Designing a minibinder against the antitoxin DinJ

Our target is the antitoxin DinJ from the Terrabacteria group, and the sequence we use may represent just one domain of it: MLIHISKINLIETMLKDTNINVRVNSDIKNEAETILNKLGLNLSSAIDLYLAQIIKTRGIPFEVKLPNEENKEKVLQIGQIINSLGGAPTTPELNKIIELYAQNDISYDVAIYAIKEILNK

The site lies toward its C-terminal end, on a set of helices and a connecting loop. We approach it with a three-helix minibinder of 67 residues: PSPRERELRRQAIEAFAGLAREFPEVFGDEPEALRAFARYLDRIPPDIEPGLAALKFLAIVIARQQQ

The predicted pose of the binder on its target:
């Protein structure tokens, strides 16, 4: 009957009409699925949400940057090297700005702005 | 140096080149500032985050100029 065929075609048009095919690391996939299931989601619904957010924000809907978690320890090492090389102290204000950047509390551009403000005092 | 360390060094030099242009009153002559930064990179851990290396060198230069 034409009514059944038309209903099926309408449902298919209203739902989903194409695929996304990607290869992923199996451990990453399994861990992501476990987290999503705890939220009442799955990979299909998570991707639907991500695509909707890309369209809404006209970009990637989260910050994309490299991890900086090791920088705090390295800042301390650099301070020791600088003290041994020159004996010249850095100022407390500049050291604080560098620490904030190393901890991911401020961006590189914000650090530059803050240092410029110190120099204008 | 490892391939990762070479890439981090390249990124640090790129970051500092941009930073030197933001602080012309501190560095003045960009080619000389880049040479000084390269020597600084030789003395610090080779796996430092590039932006951190640039900002720390800037702080050192500022502190020395204030003396």
């Amino acid at each position: 009957m034409l009514i059944h065929i038309s209903k099926i075609n309408l449902i298919e048009t209203m739902l989903k009409d194409t695929n996304i095919n990607v290869r992923v690391n199996s451990d990453i996939k399994n861990e992501a699925e476990t987290i999503l299931n705890k939220l009442g989601l799955n990979l299909s619904s998570a991707i639907d949400l991500y695509l909707a957010q890309i369209i809404k924000t006209r970009g990637i809907p989260f910050e994309v940057k490299l991890p900086n978690e090791e920088n705090k320890e390295k800042v301390l090492q650099i301070g020791q090297i600088i003290n041994s090389l020159g004996g010249a102290p850095t100022t407390p204000e500049l050291n604080k700005i560098i620490e904030l950047y190393a901890q991911n509390d401020i961006s590189y551009d914000v650090a530059i702005y803050a240092i410029k403000e110190i120099l204008n005092k | 140096p490892s391939p990762r360390e070479r890439e981090l060094r390249r990124q640090a030099i790129e970051a500092f080149a941009g930073l030197a242009r933001e602080f012309p009153e501190v560095f003045g002559d960009e080619p000389e500032a880049l040479r000084a930064f390269a020597r600084y990179l030789d003395r610090i851990p080779p796996d430092i985050e590039p932006g951190l290396a640039a900002l720390k060198f800037l702080a050192i230069v500022i502190a020395r100029q204030q003396q």

Every structure and outcome here is computed, and none has been checked by experiment. Each new design is made from the running best and compared with it.

We begin with F23H/I62F. Introduced into the binder, this pair gives a predicted affinity that is severely compromised. Originally, the binder's loop residue Phe23 rests against target Ile112, Ile115, Lys116 and Leu119, while Ile62, on its third helix, meets target Leu94 and Leu119. The variant cannot be placed reliably on the target. Histidine may be too polar for that greasy patch, or phenylalanine too bulky at 62.

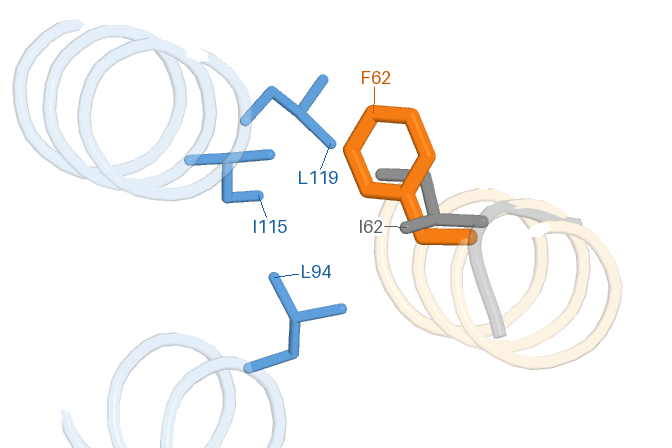
I62F overlaid on the earlier pose, with the old side chain gray, the new one orange, and target Leu94, Ile115 and Leu119 blue. Each close-up shows one of several predicted models, with close polar atoms joined by dashes; a bond that most other predictions lack is treated as absent in the text.

Predicted affinity for the Y40F variant goes up. On the binder's second helix, Tyr40 has no consistent partner in the target, whereas Phe40 grazes target Leu85. Elsewhere, binder Lys56 lets go of target Ile98. Removing the hydroxyl plausibly suits a nonpolar neighborhood, though so light a contact hardly explains the gain. We carry Y40F forward.

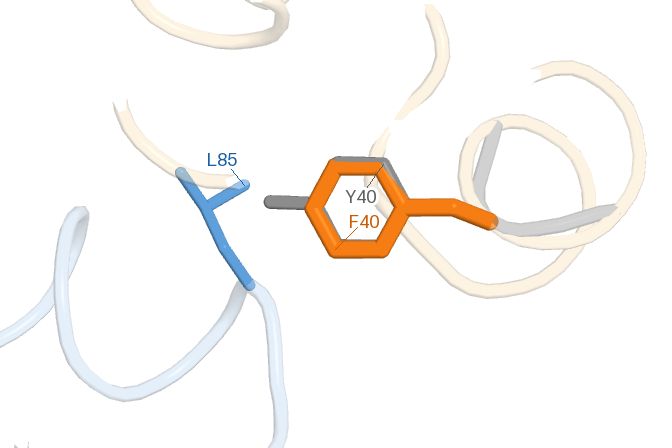
Y40F beside target Leu85, with the old binder overlaid on the new pose.

The prediction for F40Q/L55Y is strongly affinity-reducing. Leu55, on the binder's third helix, normally nestles among target Tyr101, Tyr108 and Ala111. With a larger ring there and a polar amide at 40, no dependable pose emerges. Either mutation could be responsible.

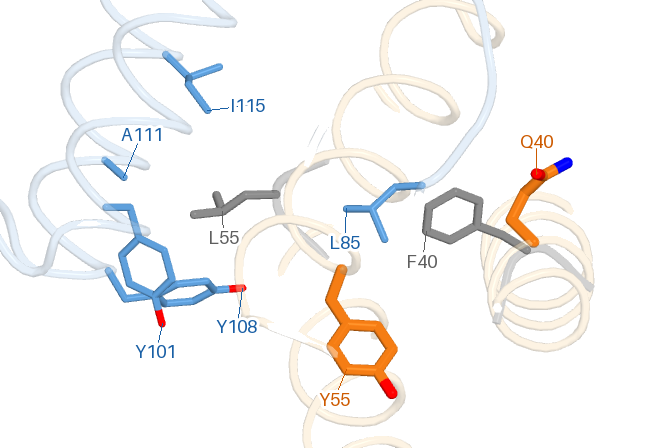
F40Q/L55Y overlaid on the earlier pose, with target Leu85, Tyr101, Tyr108 and Ala111.

The binder with A15L/L55A is expected to bind far less avidly than the running best. Ala15, on its first helix, makes a backbone hydrogen bond to target Tyr108. Leucine might crowd that close approach, while alanine at 55 would leave a hollow. Without a trustworthy pose for the variant, both remain guesses.

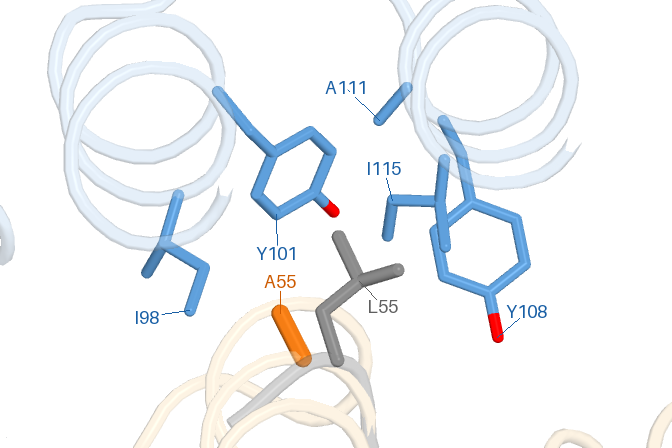
L55A overlaid on the earlier pose, among target Tyr101, Tyr108 and Ala111.

Introducing R4L/I62V gives a modelled affinity that is compromised. Position 4, on the binder's first helix, makes no lasting target contact either way, and Val62 still reaches target Leu94 and Leu119. Binder Val26 and Ile60 pick up target Leu119 and Thr90, respectively, but binder Ala15 loses its hydrogen bond. The shorter valine may fit less snugly, although its effect is not isolated.

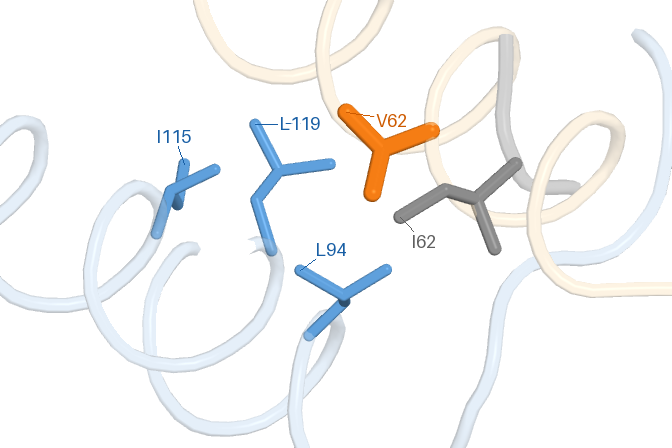
I62V with target Leu94, Ile115 and Leu119.

Predicted affinity for G51R goes down. Gly51, on the binder's third helix, only brushes target Tyr101 and Tyr108. Arginine lies against both, yet the bond from binder Ala15 to target Tyr108 disappears. Glycine's lack of a side chain may be what lets the surfaces sit close.

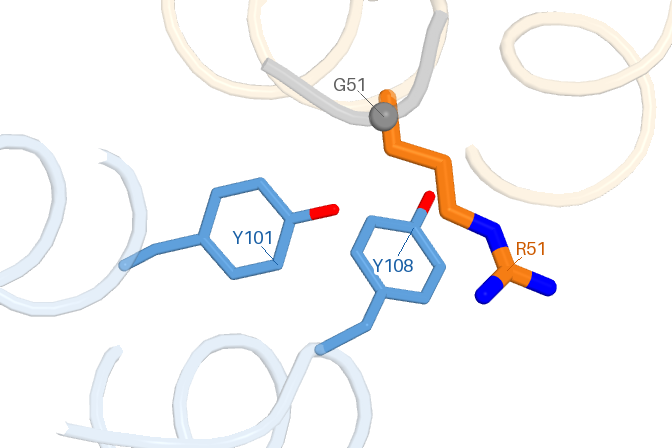
G51R with target Tyr101 and Tyr108.

I44S/I62V is computed to be strongly affinity-reducing. The binder's loop residue Ile44 leans on target Leu85, and serine gives up that contact, while Val62 keeps its partners. Since the earlier design containing I62V suffers less, losing the hydrophobic side chain at 44 probably adds to the damage.

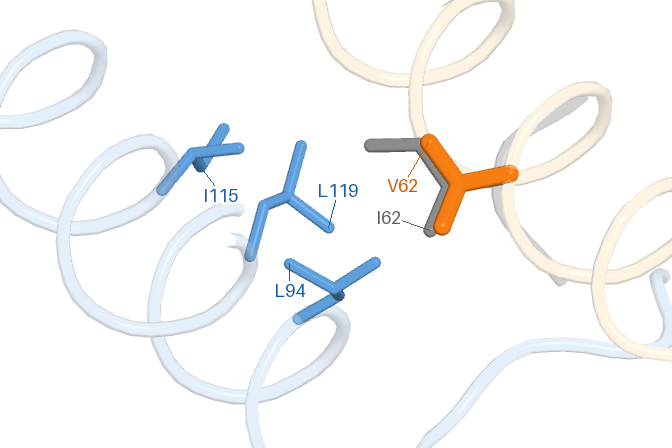
I62V beside target Leu94, Ile115 and Leu119.

With E49Y/L55Y, the binder is predicted to hold the target much less avidly than the running best. Its loop residue Glu49 normally touches target Tyr101 and hydrogen-bonds to it. The variant has no reliable pose. Tyrosine at 55 is again a suspect, but the lost carboxylate could also matter.

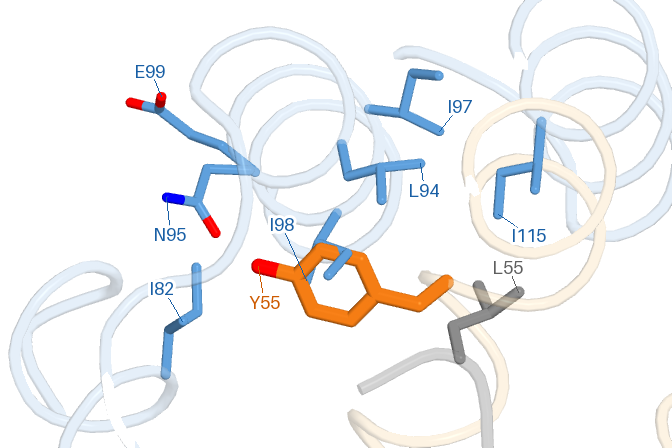
L55Y overlaid on the earlier pose, with target residues including Leu94, Ile98 and Ile115.

Introduced together, I48V/K56Q give a predicted affinity that is greatly improved. Beforehand, the binder's loop residue Ile48 and third-helix Lys56 both contact target Leu85. Now the pose shifts, so that Val48 meets target Gln77 and Ile81, and Gln56 also meets Ile81. Binder Phe40 and Ile44 join them on Ile81, and binder Arg43 gains target Leu85, although binder Leu52 leaves target Ala102. The shorter, uncharged pair may let a hydrophobic cluster close around Ile81. We cannot divide the credit, and both mutations join Y40F in the running best.

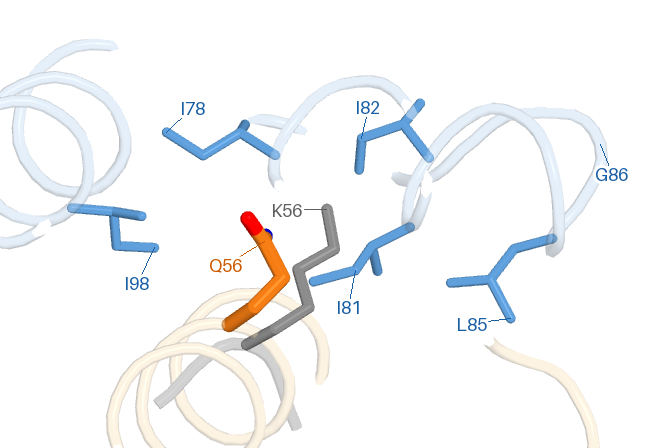
K56Q with target residues including Ile81, Leu85 and Ile98.

Predicted affinity for R43F falls sharply. Arg43, on the binder's second helix, lies along target Leu85 and hydrogen-bonds to its backbone. Phenylalanine keeps the packing but cannot donate that bond, which may help anchor the pose. Binder Ala15, Glu22 and Pro45 also lose interactions with target Tyr108, Lys116 and Gln80, respectively.

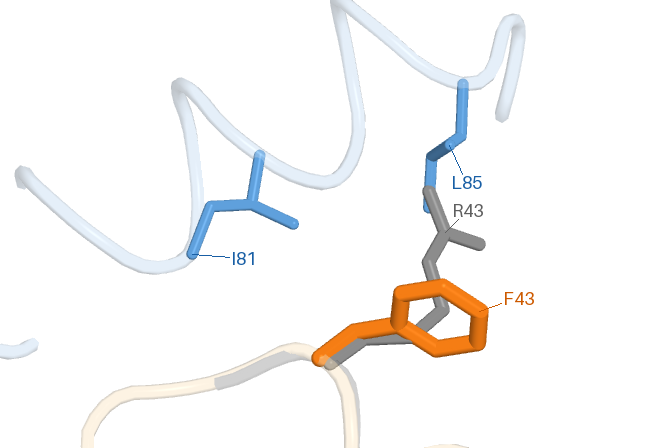
R43F near target Ile81 and Leu85, with the old binder overlaid on the new pose.

For R64E, the computed verdict is affinity-reducing. This third-helix position moves from target Pro89 to Ala88. Binder Phe40 trades target Ile81 for Ile78, and binder Ala15 loses its hydrogen bond. Reversing the charge seems to disturb the wider fit, though the contacts do not say why.

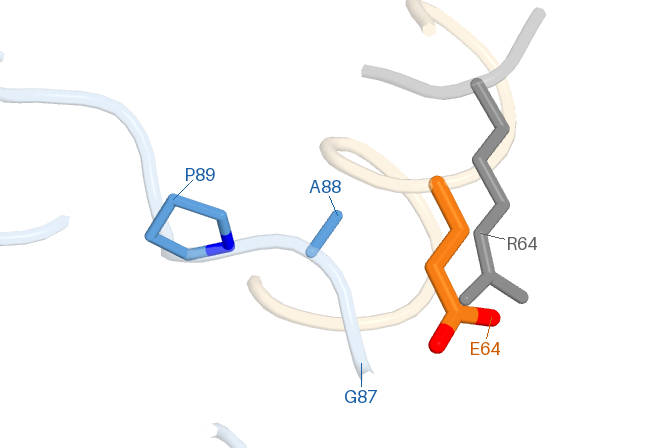
R64E beside target Gly87, Ala88 and Pro89.

The binder with L19I is expected to bind about as avidly as the running best. Leu19, on its first helix, contacts target Ile112. Isoleucine keeps that partner and adds target Tyr108, and binder Leu55 now reaches Ile112 too. Either hydrophobic isomer apparently serves, and we keep leucine.

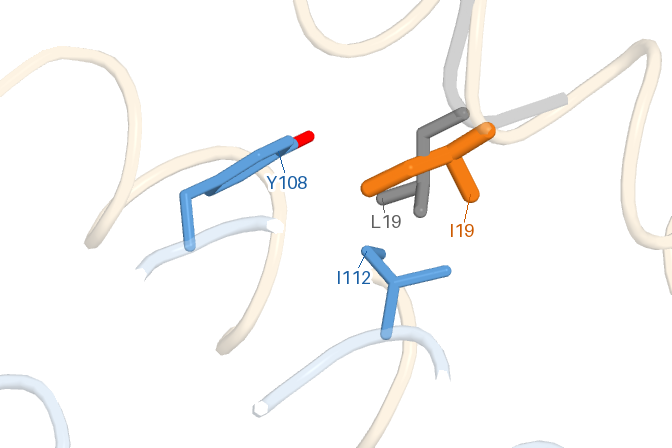
L19I with target Tyr108 and Ile112.

Placed in the binder, G51R/Q56L gives a lower modelled affinity. Leu56 retains glutamine's contact with target Ile81, and Arg51 again presses on target Tyr101 and Tyr108. The binder's Ala15 bond goes, as does packing by its Glu49 on target Tyr101 and its Leu52 on target Ile81. This echoes G51R alone, so Leu56 need not be at fault.

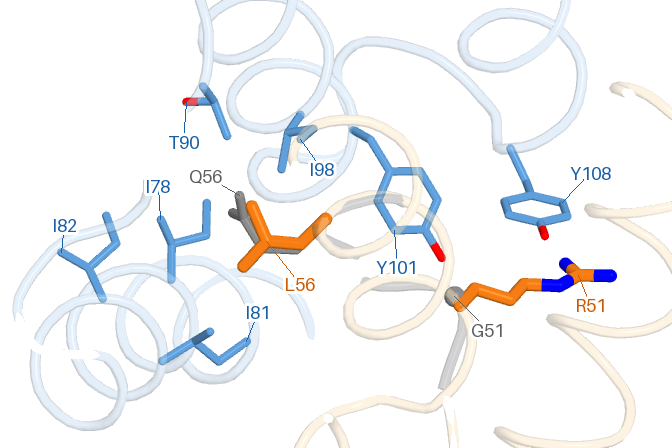
G51R/Q56L with target residues including Ile81, Tyr101 and Tyr108.

Predicted affinity for L55Y alone drops steeply. Leucine's fit among target Tyr101, Tyr108 and Ala111 gives way to a complex that cannot be modelled with confidence. So this mutation suffices by itself, probably because the pocket cannot take a large ring with a polar tip.

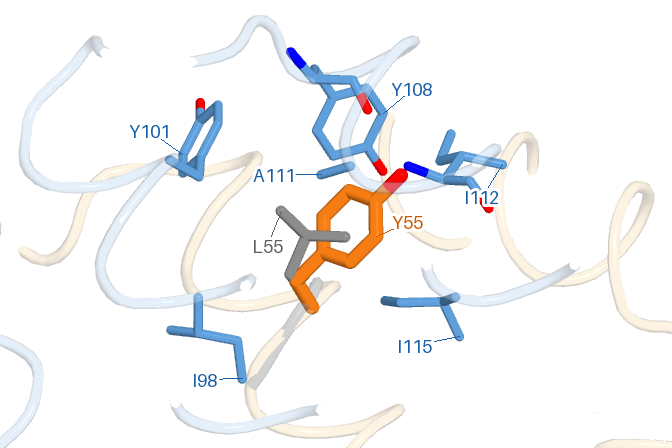
L55Y overlaid on the earlier pose, among target Tyr101, Tyr108, Ala111 and Ile115.

V48Q/Q56V is predicted to be affinity-reducing. Binder Gln48 keeps target Gln77 and Ile81 and adds a hydrogen bond to Gln80, while binder Val56 touches target Ile81 and Ile98. However, binder Pro45 comes off Gln80, and binder Leu52 comes off Ile81. The new contacts may come at the expense of more useful ones.

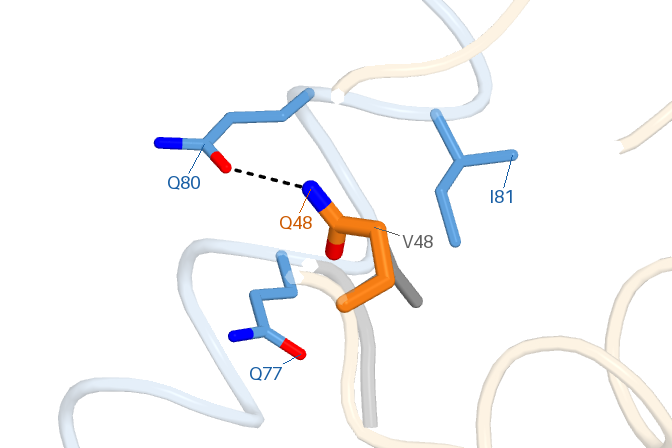
V48Q with target Gln77, Gln80 and Ile81.

With D47T, the binder is expected to bind roughly as avidly as the running best. This loop position hydrogen-bonds to target Gln77 through its backbone, before and after, which may explain the tolerance. Binder Pro45 loses target Gln80 at no evident cost. Asp47 stays.

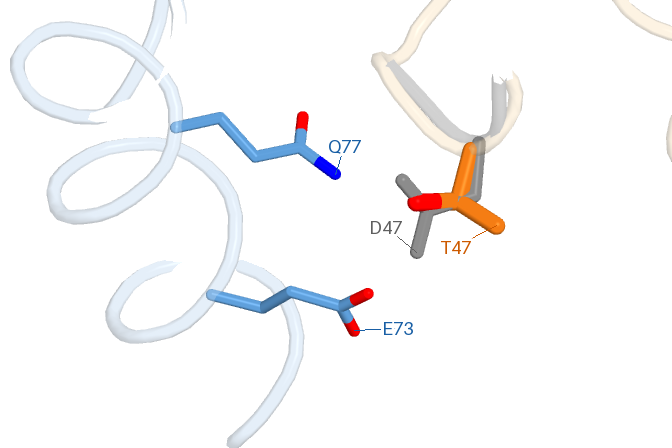
D47T beside target Glu73 and Gln77.

Introduced into the binder, L55V gives a computed affinity that is badly compromised. Valine makes no lasting contact with the target, the pose shifts, and binder Ala15, Glu22 and Phe40 all lose interactions. It seems too short to fill leucine's place, and its branching near the backbone is less suited to a helix.

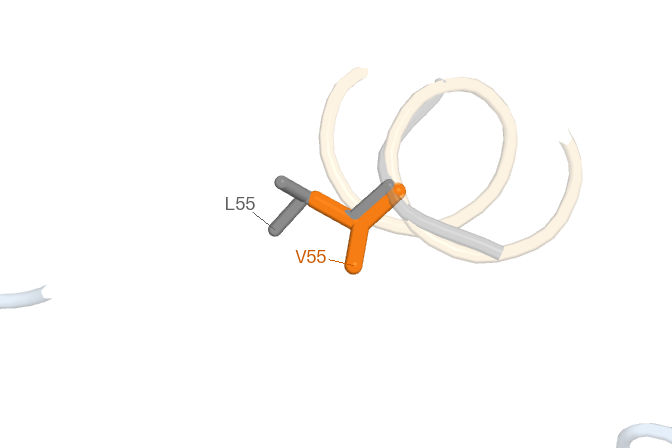
L55V with the old binder overlaid on the new pose and no target residue near enough to draw.

Predicted affinity for Q66L goes down markedly. Gln66, at the end of the binder's third helix, just skims target Thr91 and Leu119, and leucine skims only Thr91. Farther away, binder Phe40 leaves target Ile81 and Leu85 for Ile78, and the binder's Ala15 bond is lost. The local contacts do not explain so large an effect.

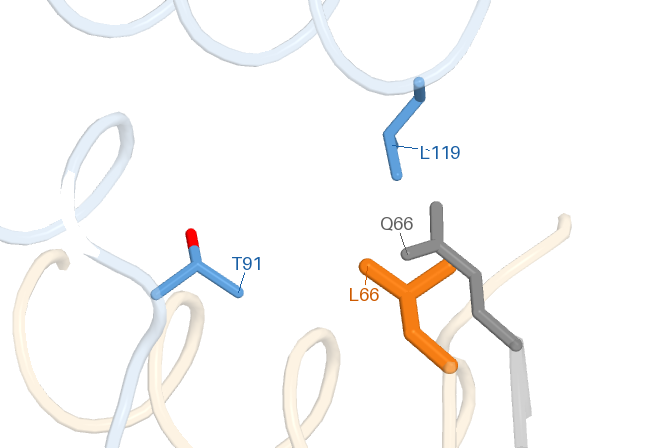
Q66L with target Thr91 and Leu119.

The best design overall therefore carries Y40F/I48V/K56Q. Its interface is modelled with confidence, and its predicted binding is far better than at the start: PSPRERELRRQAIEAFAGLAREFPEVFGDEPEALRAFARFLDRIPPDVEPGLAALQFLAIVIARQQQ

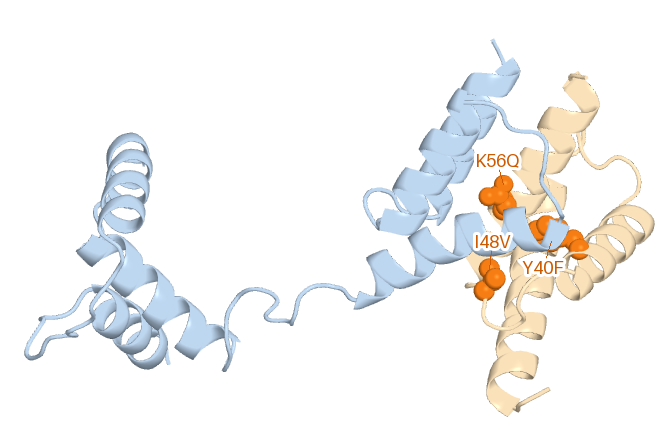
The final complex, with the target pale blue, the binder pale orange, and the Y40F/I48V/K56Q side chains as orange spheres.

So what does this target want? The predictions favor a closely fitted hydrophobic face. Binder Leu55 belongs among target Tyr101, Tyr108 and Ala111, with tiny Gly51 nearby. Binder Phe40, Ile44, Val48 and Leu52, together with neutral Gln56, gather around target Ile81. Binder Phe23, Ile62 and a leucine or isoleucine at 19 cover the patch around target Ile112 and Leu119, although 23 and 62 are only tested in pairs of mutations.

Around that face, the predictions favor keeping binder Arg43 bonded to the backbone of target Leu85, and retaining binder Arg64 and Gln66, while position 47 accepts aspartate or threonine. They argue against tyrosine or a shorter side chain at 55, arginine at 51, and probably a small polar residue at 44. They also warn against gaining local contacts while losing the bond from binder Ala15 to target Tyr108, a loss that repeatedly accompanies weaker predicted binding.